The binder covered a long, helical surface of FliT, a protein from Halomonadaceae. Nonpolar and aromatic side chains lay along this surface among acidic and basic ones, and the binder, a 65-residue minibinder with two helices, met most of them with its longer second helix.

Target sequence: MPNRPIFKGNRLLWQPIVSRYSGSIAMAELEEMVGRVESLVAAKDWAALAELDDEVRRCVDEAVADAGELGQERVRAGVERLQALYDQARESSEKERDEAAEALRANNRTQKAAKAYLDNQ

Starting binder sequence: SIVEILKAMLEEAQEKFESGEMTEEELTDIVEEVEEEFDEITDEHLVFLVGRAYLKATLRKLRKQ

This is the structural model for those sequences.
Amino acid sequence: MPNRPIFKGNRLLWQPIVSRYSGSIAMAELEEMVGRVESLVAAKDWAALAELDDEVRRCVDEAVADAGELGQERVRAGVERLQALYDQARESSEKERDEAAEALRANNRTQKAAKAYLDNQ
Amino acid sequence: SIVEILKAMLEEAQEKFESGEMTEEELTDIVEEVEEEFDEITDEHLVFLVGRAYLKATLRKLRKQ
């Protein structure tokens, strides 16, 4: 009798049960991840959020893949919340990047002027 | 903020270089440190830009279902 679960017998009945159970776990993990992302955004800890991104995407993919018809609305709500949080992070990081770039350009212009003056002394 | 700190570091370093209190090598080291932090800020921005697009694409798939 084969031990592989995908081919015979009561395993067909078991597969739908396991799929619903896995979907509940994946949805709970997604909702926990939303809370973690909320905390990092509130703290403005962009480095930690950027490091978490791979896991955020994994949790989203698993919740989307495992959601049954009944779970799709909750998964959509969680992904919508994550999108809003990522939009906040994107906007803040874009502003920081643009300000840092301007500071670097201003510094480079000043350094070039100072060197030109010293070279002509 | 981190950007204000980086600006202050560059301004102080430049003043010291122009007054002779800092060598060109020391100024270059400070500029390199600031450039490394800019790269990190830029990397974080790119992660969030792409991640937002990924989440938007995911929402489109969920709406079609």
């Amino acid at each position: 009798m084969p031990n592989r679960p995908i081919f015979k017998g009561n395993r067909l009945l078991w597969q739908p049960i396991v799929s619903r159970y896995s979907g509940s776990i994946a949805m709970a993990e997604l909702e926990e991840m939303v809370g973690r992302v909320e905390s990092l955004v509130a703290a403005k800890d962009w480095a930690a959020l950027a490091e978490l991104d791979d896991e955020v995407r994994r949790c989203v993919d698993e919740a989307v893949a495992d959601a049954g018809e009944l779970g799709q609305e909750r998964v959509r709500a969680g992904v919508e919340r994550l999108q809003a949080l990522y939009d906040q992070a994107r906007e803040s990081s874009e502003k920081e990047r643009d300000e840092a770039a301007e500071a670097l350009r201003a510094n480079n212009r000043t350094q070039k002027a100072a060197k030109a003056y010293l070279d002509n002394q | 903020s981190i950007v204000e700190i980086l600006k202050a570091m560059l301004e102080e370093a430049q003043e010291k270089f122009e007054s002779g209190e800092m060598t060109e090598e020391e100024l270059t080291d400070i500029v390199e440190e600031v450039e490394e932090e800019f790269d990190e800020i830029t990397d974080e921005h790119l992660v969030f830009l792409v991640g937002r697009a990924y989440l938007k694409a995911t929402l489109r798939k969920l709406r079609k279902q």

All structures, and all gains or losses in binding, were computed rather than measured. Each variant was made by mutating the best binder so far, called the reference, and was compared with it.

## Variant 1: positions 48 and 56

Mutating phenylalanine 48 to aspartate and lysine 56 to tyrosine probably impaired binding severely, according to the prediction. Phe48 had nestled among Trp46, Leu49, Ala50 and Ala89 of FliT, while Lys56 had touched the target's Gln83. The variant could not be placed reliably. Burying a carboxylate in a largely nonpolar pocket was a plausible cause, although the tyrosine may have contributed.

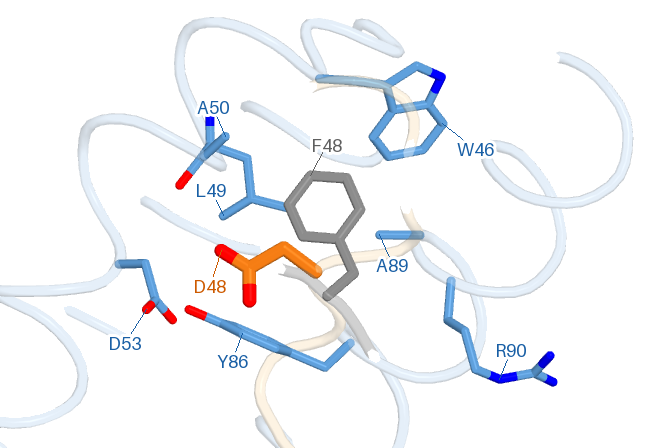
Phenylalanine 48 to aspartate, overlaid on the earlier pose, with the old side chain gray, the new one orange, and FliT residues including Trp46, Leu49 and Ala89 blue. Dashes in these pictures mark polar contacts in a single prediction; some don't hold up in repeat predictions, and the text doesn't count them.

## Variant 2: positions 10 and 54

The model output for leucine 10 to methionine with tyrosine 54 to alanine was greatly impaired binding. On the first helix, Leu10 had rested against FliT's Ala103, Leu104 and Asn107, but methionine retained only Asn107. On the second, alanine could replace neither the packing of Tyr54 against the target's Arg57 nor its hydrogen bond to Asp61. Either loss could have mattered.

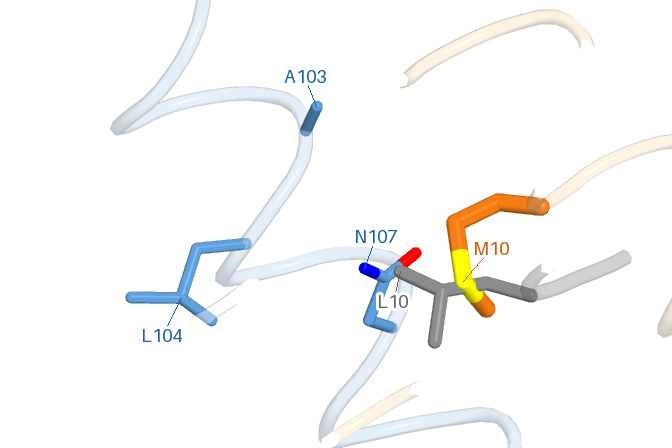
Leucine 10 to methionine, beside FliT Ala103, Leu104 and Asn107.

## Variant 3: positions 41 and 52

Given isoleucine 41 to leucine and arginine 52 to isoleucine, the model expected essentially unaltered binding, and the reference was kept. Leu41 only grazed FliT's Glu96 and Arg97, against which Ile41 had packed. Ile52 gave up a salt bridge to the target's Asp87, but it reached Tyr86 and removed a positive charge from beside Arg90. These gains and losses may have cancelled.

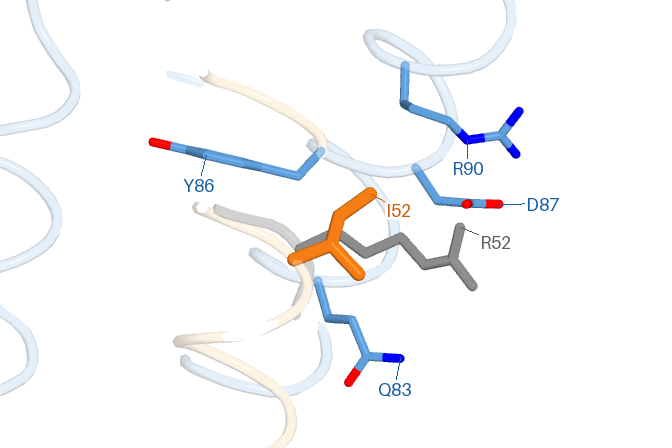
Arginine 52 to isoleucine, with FliT Tyr86, Asp87 and Arg90.

## Variant 4: positions 24 and 41

Glutamate 24 to leucine with isoleucine 41 to tyrosine was predicted to weaken binding sharply. Uncharged leucine could not maintain the salt bridge from Glu24 to FliT's Lys115, at one end of the interface. The bulkier Tyr41 kept contact with the target's Arg97 but lost Glu96. The costs of the two mutations could not be separated.

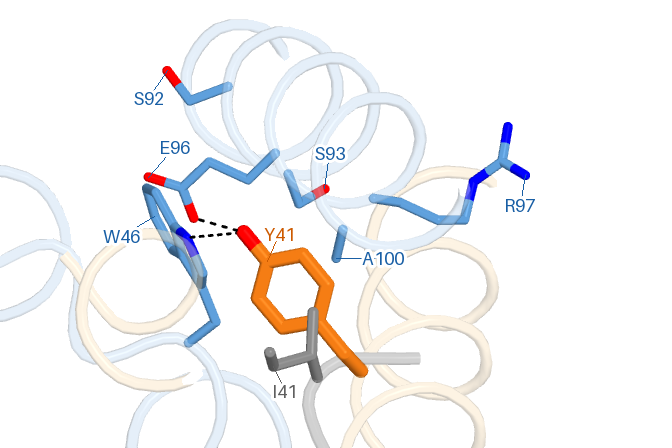
Isoleucine 41 to tyrosine, near FliT Trp46, Glu96 and Arg97.

## Variant 5: positions 45 and 62

For histidine 45 to lysine with leucine 62 to methionine, the model returned much poorer binding. His45 had formed hydrogen bonds to FliT's Ser93 and the backbone of Glu94, while Leu62 had lain against the target's Val64 and Arg76. No dependable structure emerged for the variant. A lysine between FliT's Arg90 and Arg97 might have been repelled, but this remained an inference.

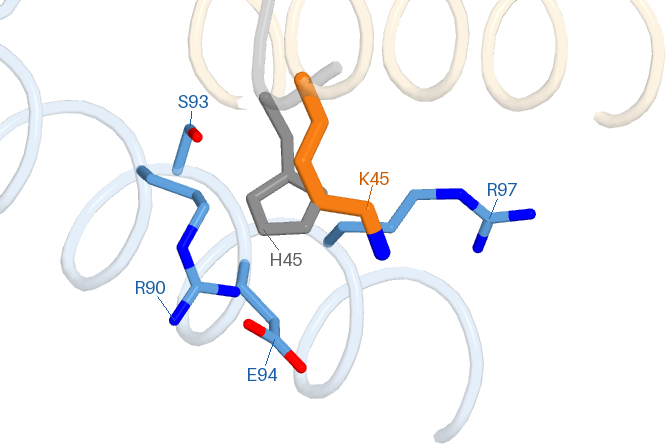
Histidine 45 to lysine, with FliT Arg90, Ser93, Glu94 and Arg97.

## Variant 6: positions 35 and 38

Given glutamate 35 to aspartate and phenylalanine 38 to histidine, the model expected greatly diminished binding. Both original residues had touched FliT's Leu104, and the phenyl ring had also covered Arg97, Ala100 and Ala101. Neither replacement held a stable contact, and the binder shifted on the target. The shorter acid and the more polar ring apparently suited this mostly nonpolar patch poorly.

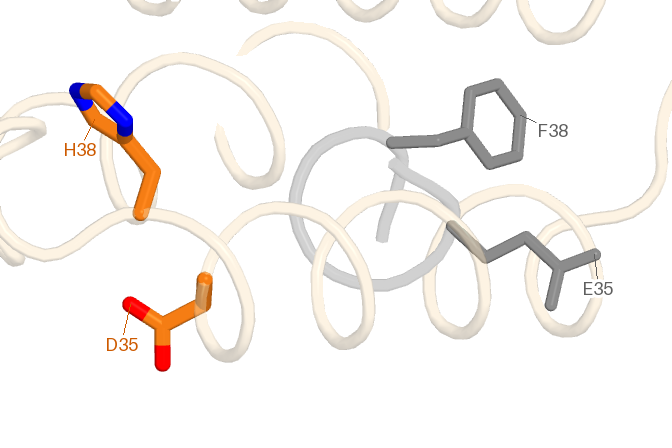
Phenylalanine 38 to histidine and glutamate 35 to aspartate, with the old binder overlaid on the new pose and no FliT residue near enough to draw.

## Variant 7: positions 42 and 49

Threonine 42 to lysine with leucine 49 to glutamine probably improved binding, as modelled, and this variant became the reference. Lys42 lay against FliT's Arg97 as threonine had, whereas Gln49 only brushed the target's Arg90, where leucine had packed. Elsewhere, Tyr54 gained contact with FliT's Val60, and Lys56 left the target's Gln83. These small changes did not clearly explain the gain.

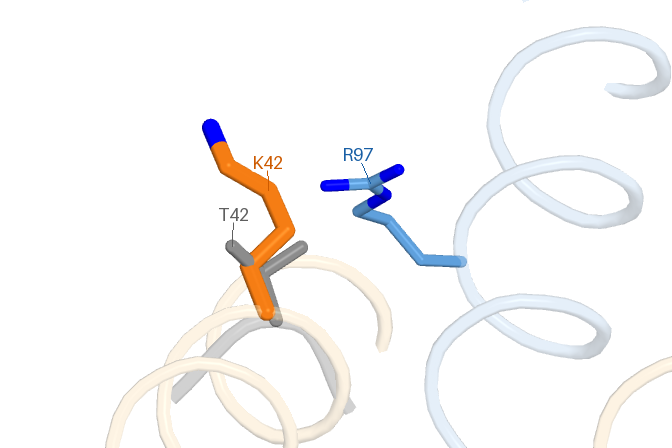
Threonine 42 to lysine, beside FliT Arg97.

## Variant 8: position 55

The model output for leucine 55 to alanine was severely impaired binding. Leu55 had filled a hollow lined by FliT's Val79, Leu82, Gln83 and Tyr86, of which alanine reached only Gln83. Farther away, the binder's His45 lost its hydrogen bond to the target backbone at Glu94. This single mutation isolated the importance of Leu55, presumably because a methyl group left the hollow largely empty.

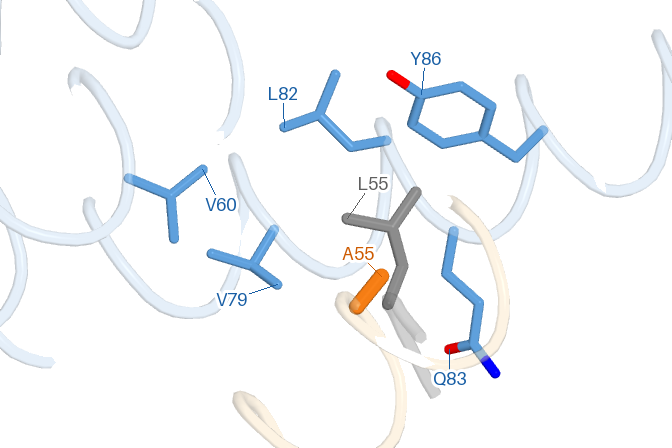
Leucine 55 to alanine, among FliT Val79, Leu82, Gln83 and Tyr86.

## Variant 9: positions 27 and 55

With leucine 27 to methionine and leucine 55 to threonine, binding was expected to be far weaker. Leu27 had contacted FliT's Gln111, but the new complex was too uncertain for contacts to be assigned. A small, polar threonine seemed a poor substitute in the hollow occupied by Leu55, although an effect of Met27 could not be excluded.

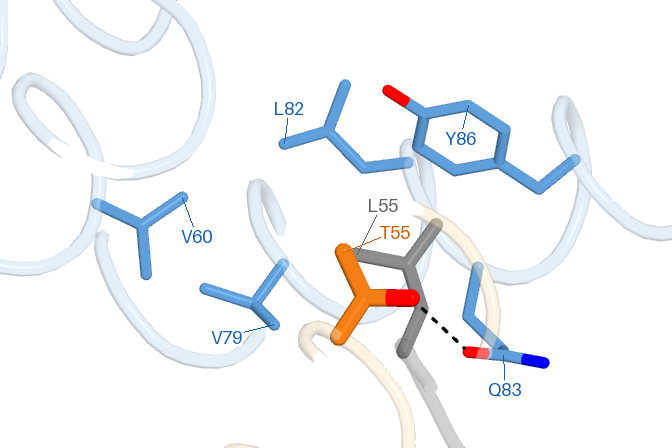
Leucine 55 to threonine, with FliT Val60, Val79, Leu82 and Tyr86.

## Variant 10: positions 38 and 55

Phenylalanine 38 to tyrosine with leucine 55 to valine was predicted to impair binding greatly. Tyr38 preserved the reference's contacts with FliT's Ala100 and Leu104. Val55 retained the target's Leu82, Gln83 and Tyr86 but fell short of Val79. This suggested that the hollow required reach as well as nonpolar character, though the added hydroxyl of Tyr38 may also have carried a cost.

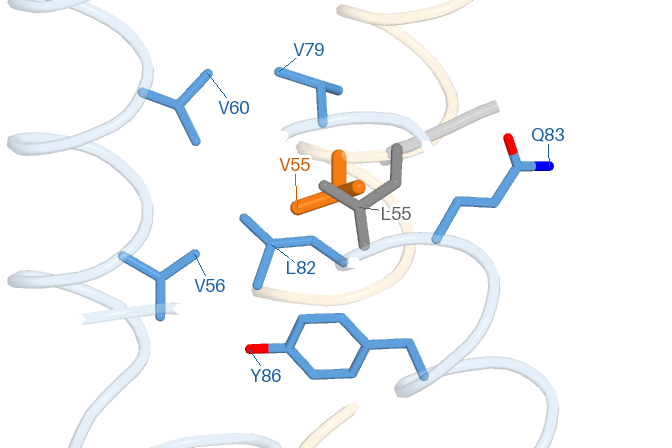
Leucine 55 to valine, near FliT Val79, Leu82, Gln83 and Tyr86.

## Variant 11: positions 24 and 52

For glutamate 24 to aspartate with arginine 52 to leucine, the model reported improved binding, and both mutations entered the reference. Asp24 formed a salt bridge with FliT's Lys115, which Glu24 had by then only skimmed. Leu52 exchanged the salt bridge to the target's Asp87 for packing across Gln83, Tyr86 and Asp87, and placed no positive charge near Arg90. Isoleucine had also removed that charge in variant 3 without a net gain, so leucine's shape or the accompanying mutations may have made the difference.

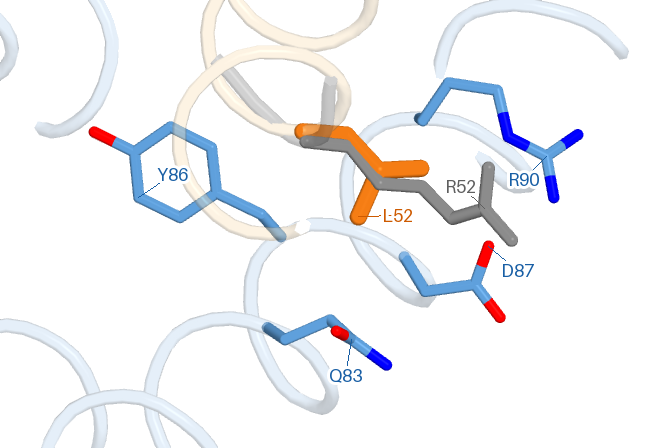
Arginine 52 to leucine, with FliT Gln83, Tyr86, Asp87 and Arg90.

## Variant 12: position 44

Given glutamate 44 to proline, the model expected diminished binding. Proline kept contact with FliT's Trp46 and Ala50 but lost Ala47. The binder's first helix also changed partners: Val3 left the target's Glu96 and Glu99, and Lys7 moved from FliT's Ala103 to Glu94. Proline lacks the amide hydrogen used in helical hydrogen bonding, so it may have distorted the second helix and displaced the first.

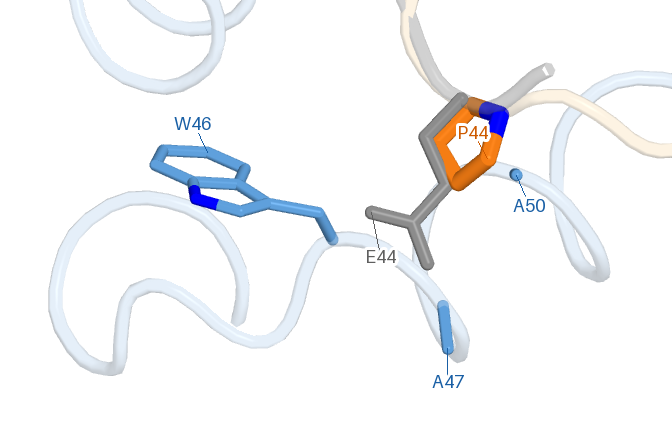
Glutamate 44 to proline, beside FliT Trp46, Ala47 and Ala50.

## Variant 13: position 57

Alanine 57 to valine probably impaired binding, by the model's estimate. Neither residue made a lasting contact with FliT, yet the binder's Val3 and Lys7 again lost their usual partners. Local contacts offered no explanation, although the lower helix propensity of valine might have acted indirectly.

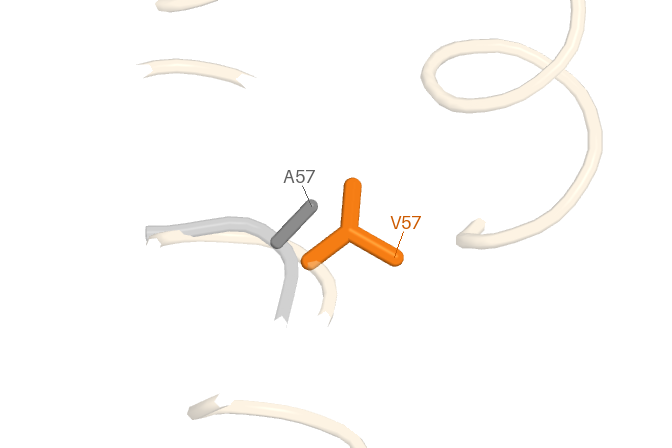
Alanine 57 to valine, with no FliT residue close enough to be shown.

## Variant 14: position 3

The model output for valine 3 to alanine was improved binding, and this variant became the reference. Ala3 preserved the contacts of valine with FliT's Glu96 and Glu99, added Ala100, and formed a hydrogen bond from its own backbone to the target's Glu96. The smaller side chain probably allowed the start of the first helix to approach more closely.

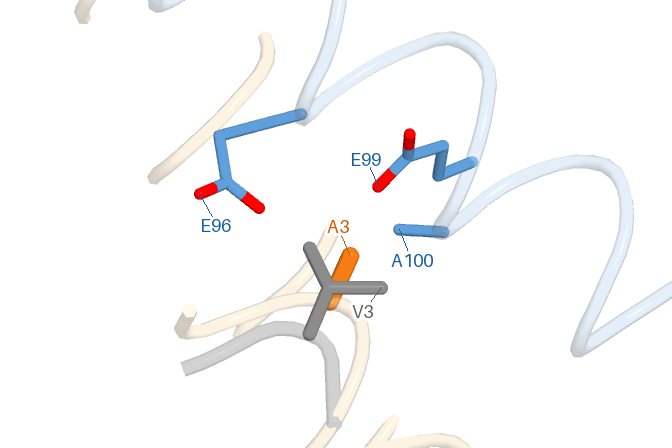
Valine 3 to alanine, beside FliT Glu96, Glu99 and Ala100.

## Variant 15: positions 35 and 48

Given glutamate 35 to leucine and phenylalanine 48 to histidine, the model expected much weaker binding. Leu35 still touched FliT's Leu104. His48 kept most of the phenyl ring's neighbours, losing the target's Ser93 and adding a hydrogen bond to the backbone of Trp46. The contacts hardly accounted for so large an effect, but the cost of burying a polar ring may have exceeded the value of that bond.

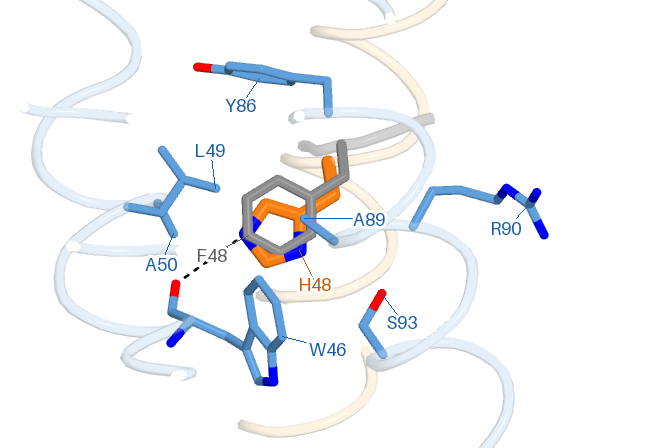
Phenylalanine 48 to histidine, among FliT Trp46, Leu49, Ala50 and Ala89.

## Variant 16: positions 27 and 54

Leucine 27 to phenylalanine with tyrosine 54 to leucine was predicted to reduce binding severely. Phe27 lost the contact with FliT's Gln111. Leu54 still met the target's Arg57, but it missed Val60 and had no hydroxyl to offer Asp61. The binder's Ala3 also lost its backbone hydrogen bond. As in variant 2, the result pointed to a role for Tyr54 without isolating it.

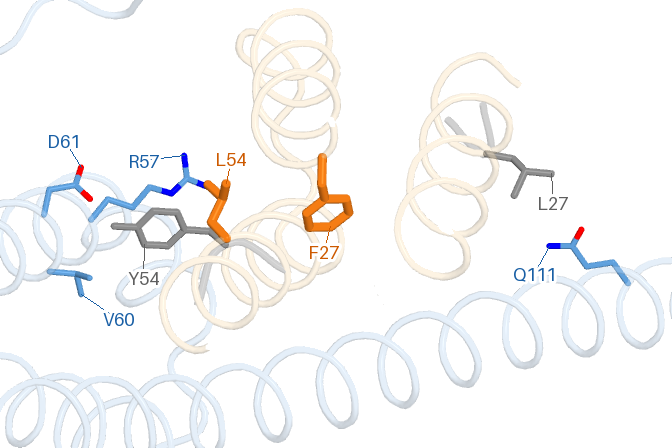
Tyrosine 54 to leucine and leucine 27 to phenylalanine, with FliT Arg57, Val60, Asp61 and Gln111.

## Variant 17: positions 3 and 59

For alanine 3 to phenylalanine with leucine 59 to valine, the computed outcome was greatly impaired binding. Val59 retained leucine's contacts with FliT's Val79, Glu80 and Gln83. Phe3, however, lost the backbone hydrogen bond and lay against the target's Trp46, Glu96 and Arg97, while the binder's Lys7, Leu10 and Gln14 each lost a contact. The large ring may have pushed the first helix out of place.

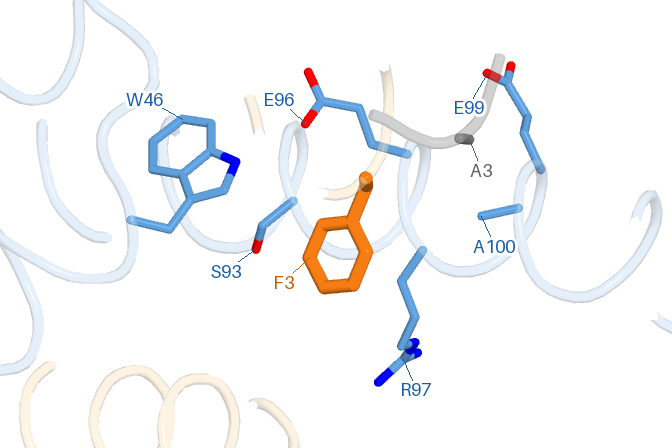
Alanine 3 to phenylalanine, near FliT Trp46, Glu96 and Arg97.

## The resulting design

Variant 14 was the best design, with predicted binding far better than at the start and a confidently modelled interface. It carried valine 3 to alanine, glutamate 24 to aspartate, threonine 42 to lysine, leucine 49 to glutamine and arginine 52 to leucine.

Final binder sequence: SIAEILKAMLEEAQEKFESGEMTDEELTDIVEEVEEEFDEIKDEHLVFQVGLAYLKATLRKLRKQ

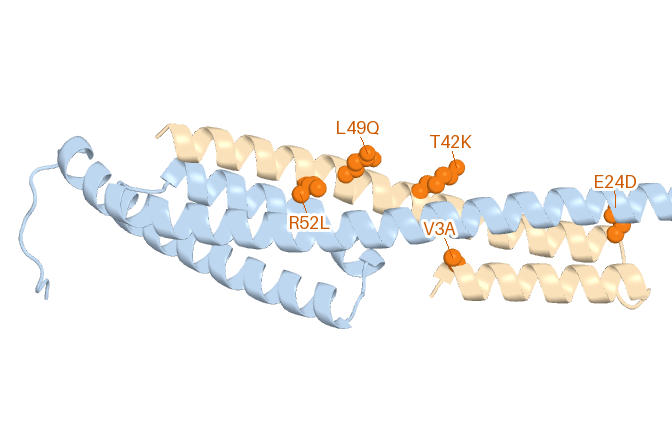
The final complex, with FliT pale blue, the binder pale orange and the side chains that differ from the start shown as orange spheres.

The predictions favored a binder that filled FliT's nonpolar sites with well-fitting side chains. The clearest case was Leu55, against the target's Leu82 and Tyr86. Paired mutations also supported keeping phenylalanine at binder positions 38 and 48, and the hydrogen-bonding rings of His45 and Tyr54. At position 3, a small alanine was preferred. Two further changes were favored as pairs: Lys42 with Gln49, and an aspartate at 24 facing FliT's Lys115 with a leucine at 52 facing its Tyr86.

The predictions argued against shortening Leu55 and, less directly, against charge or polarity in place of the two phenylalanines or bulk at position 3. They also disfavored proline at 44 and valine at 57, suggesting that the long helix needed good helix-forming residues even where it did not touch the target.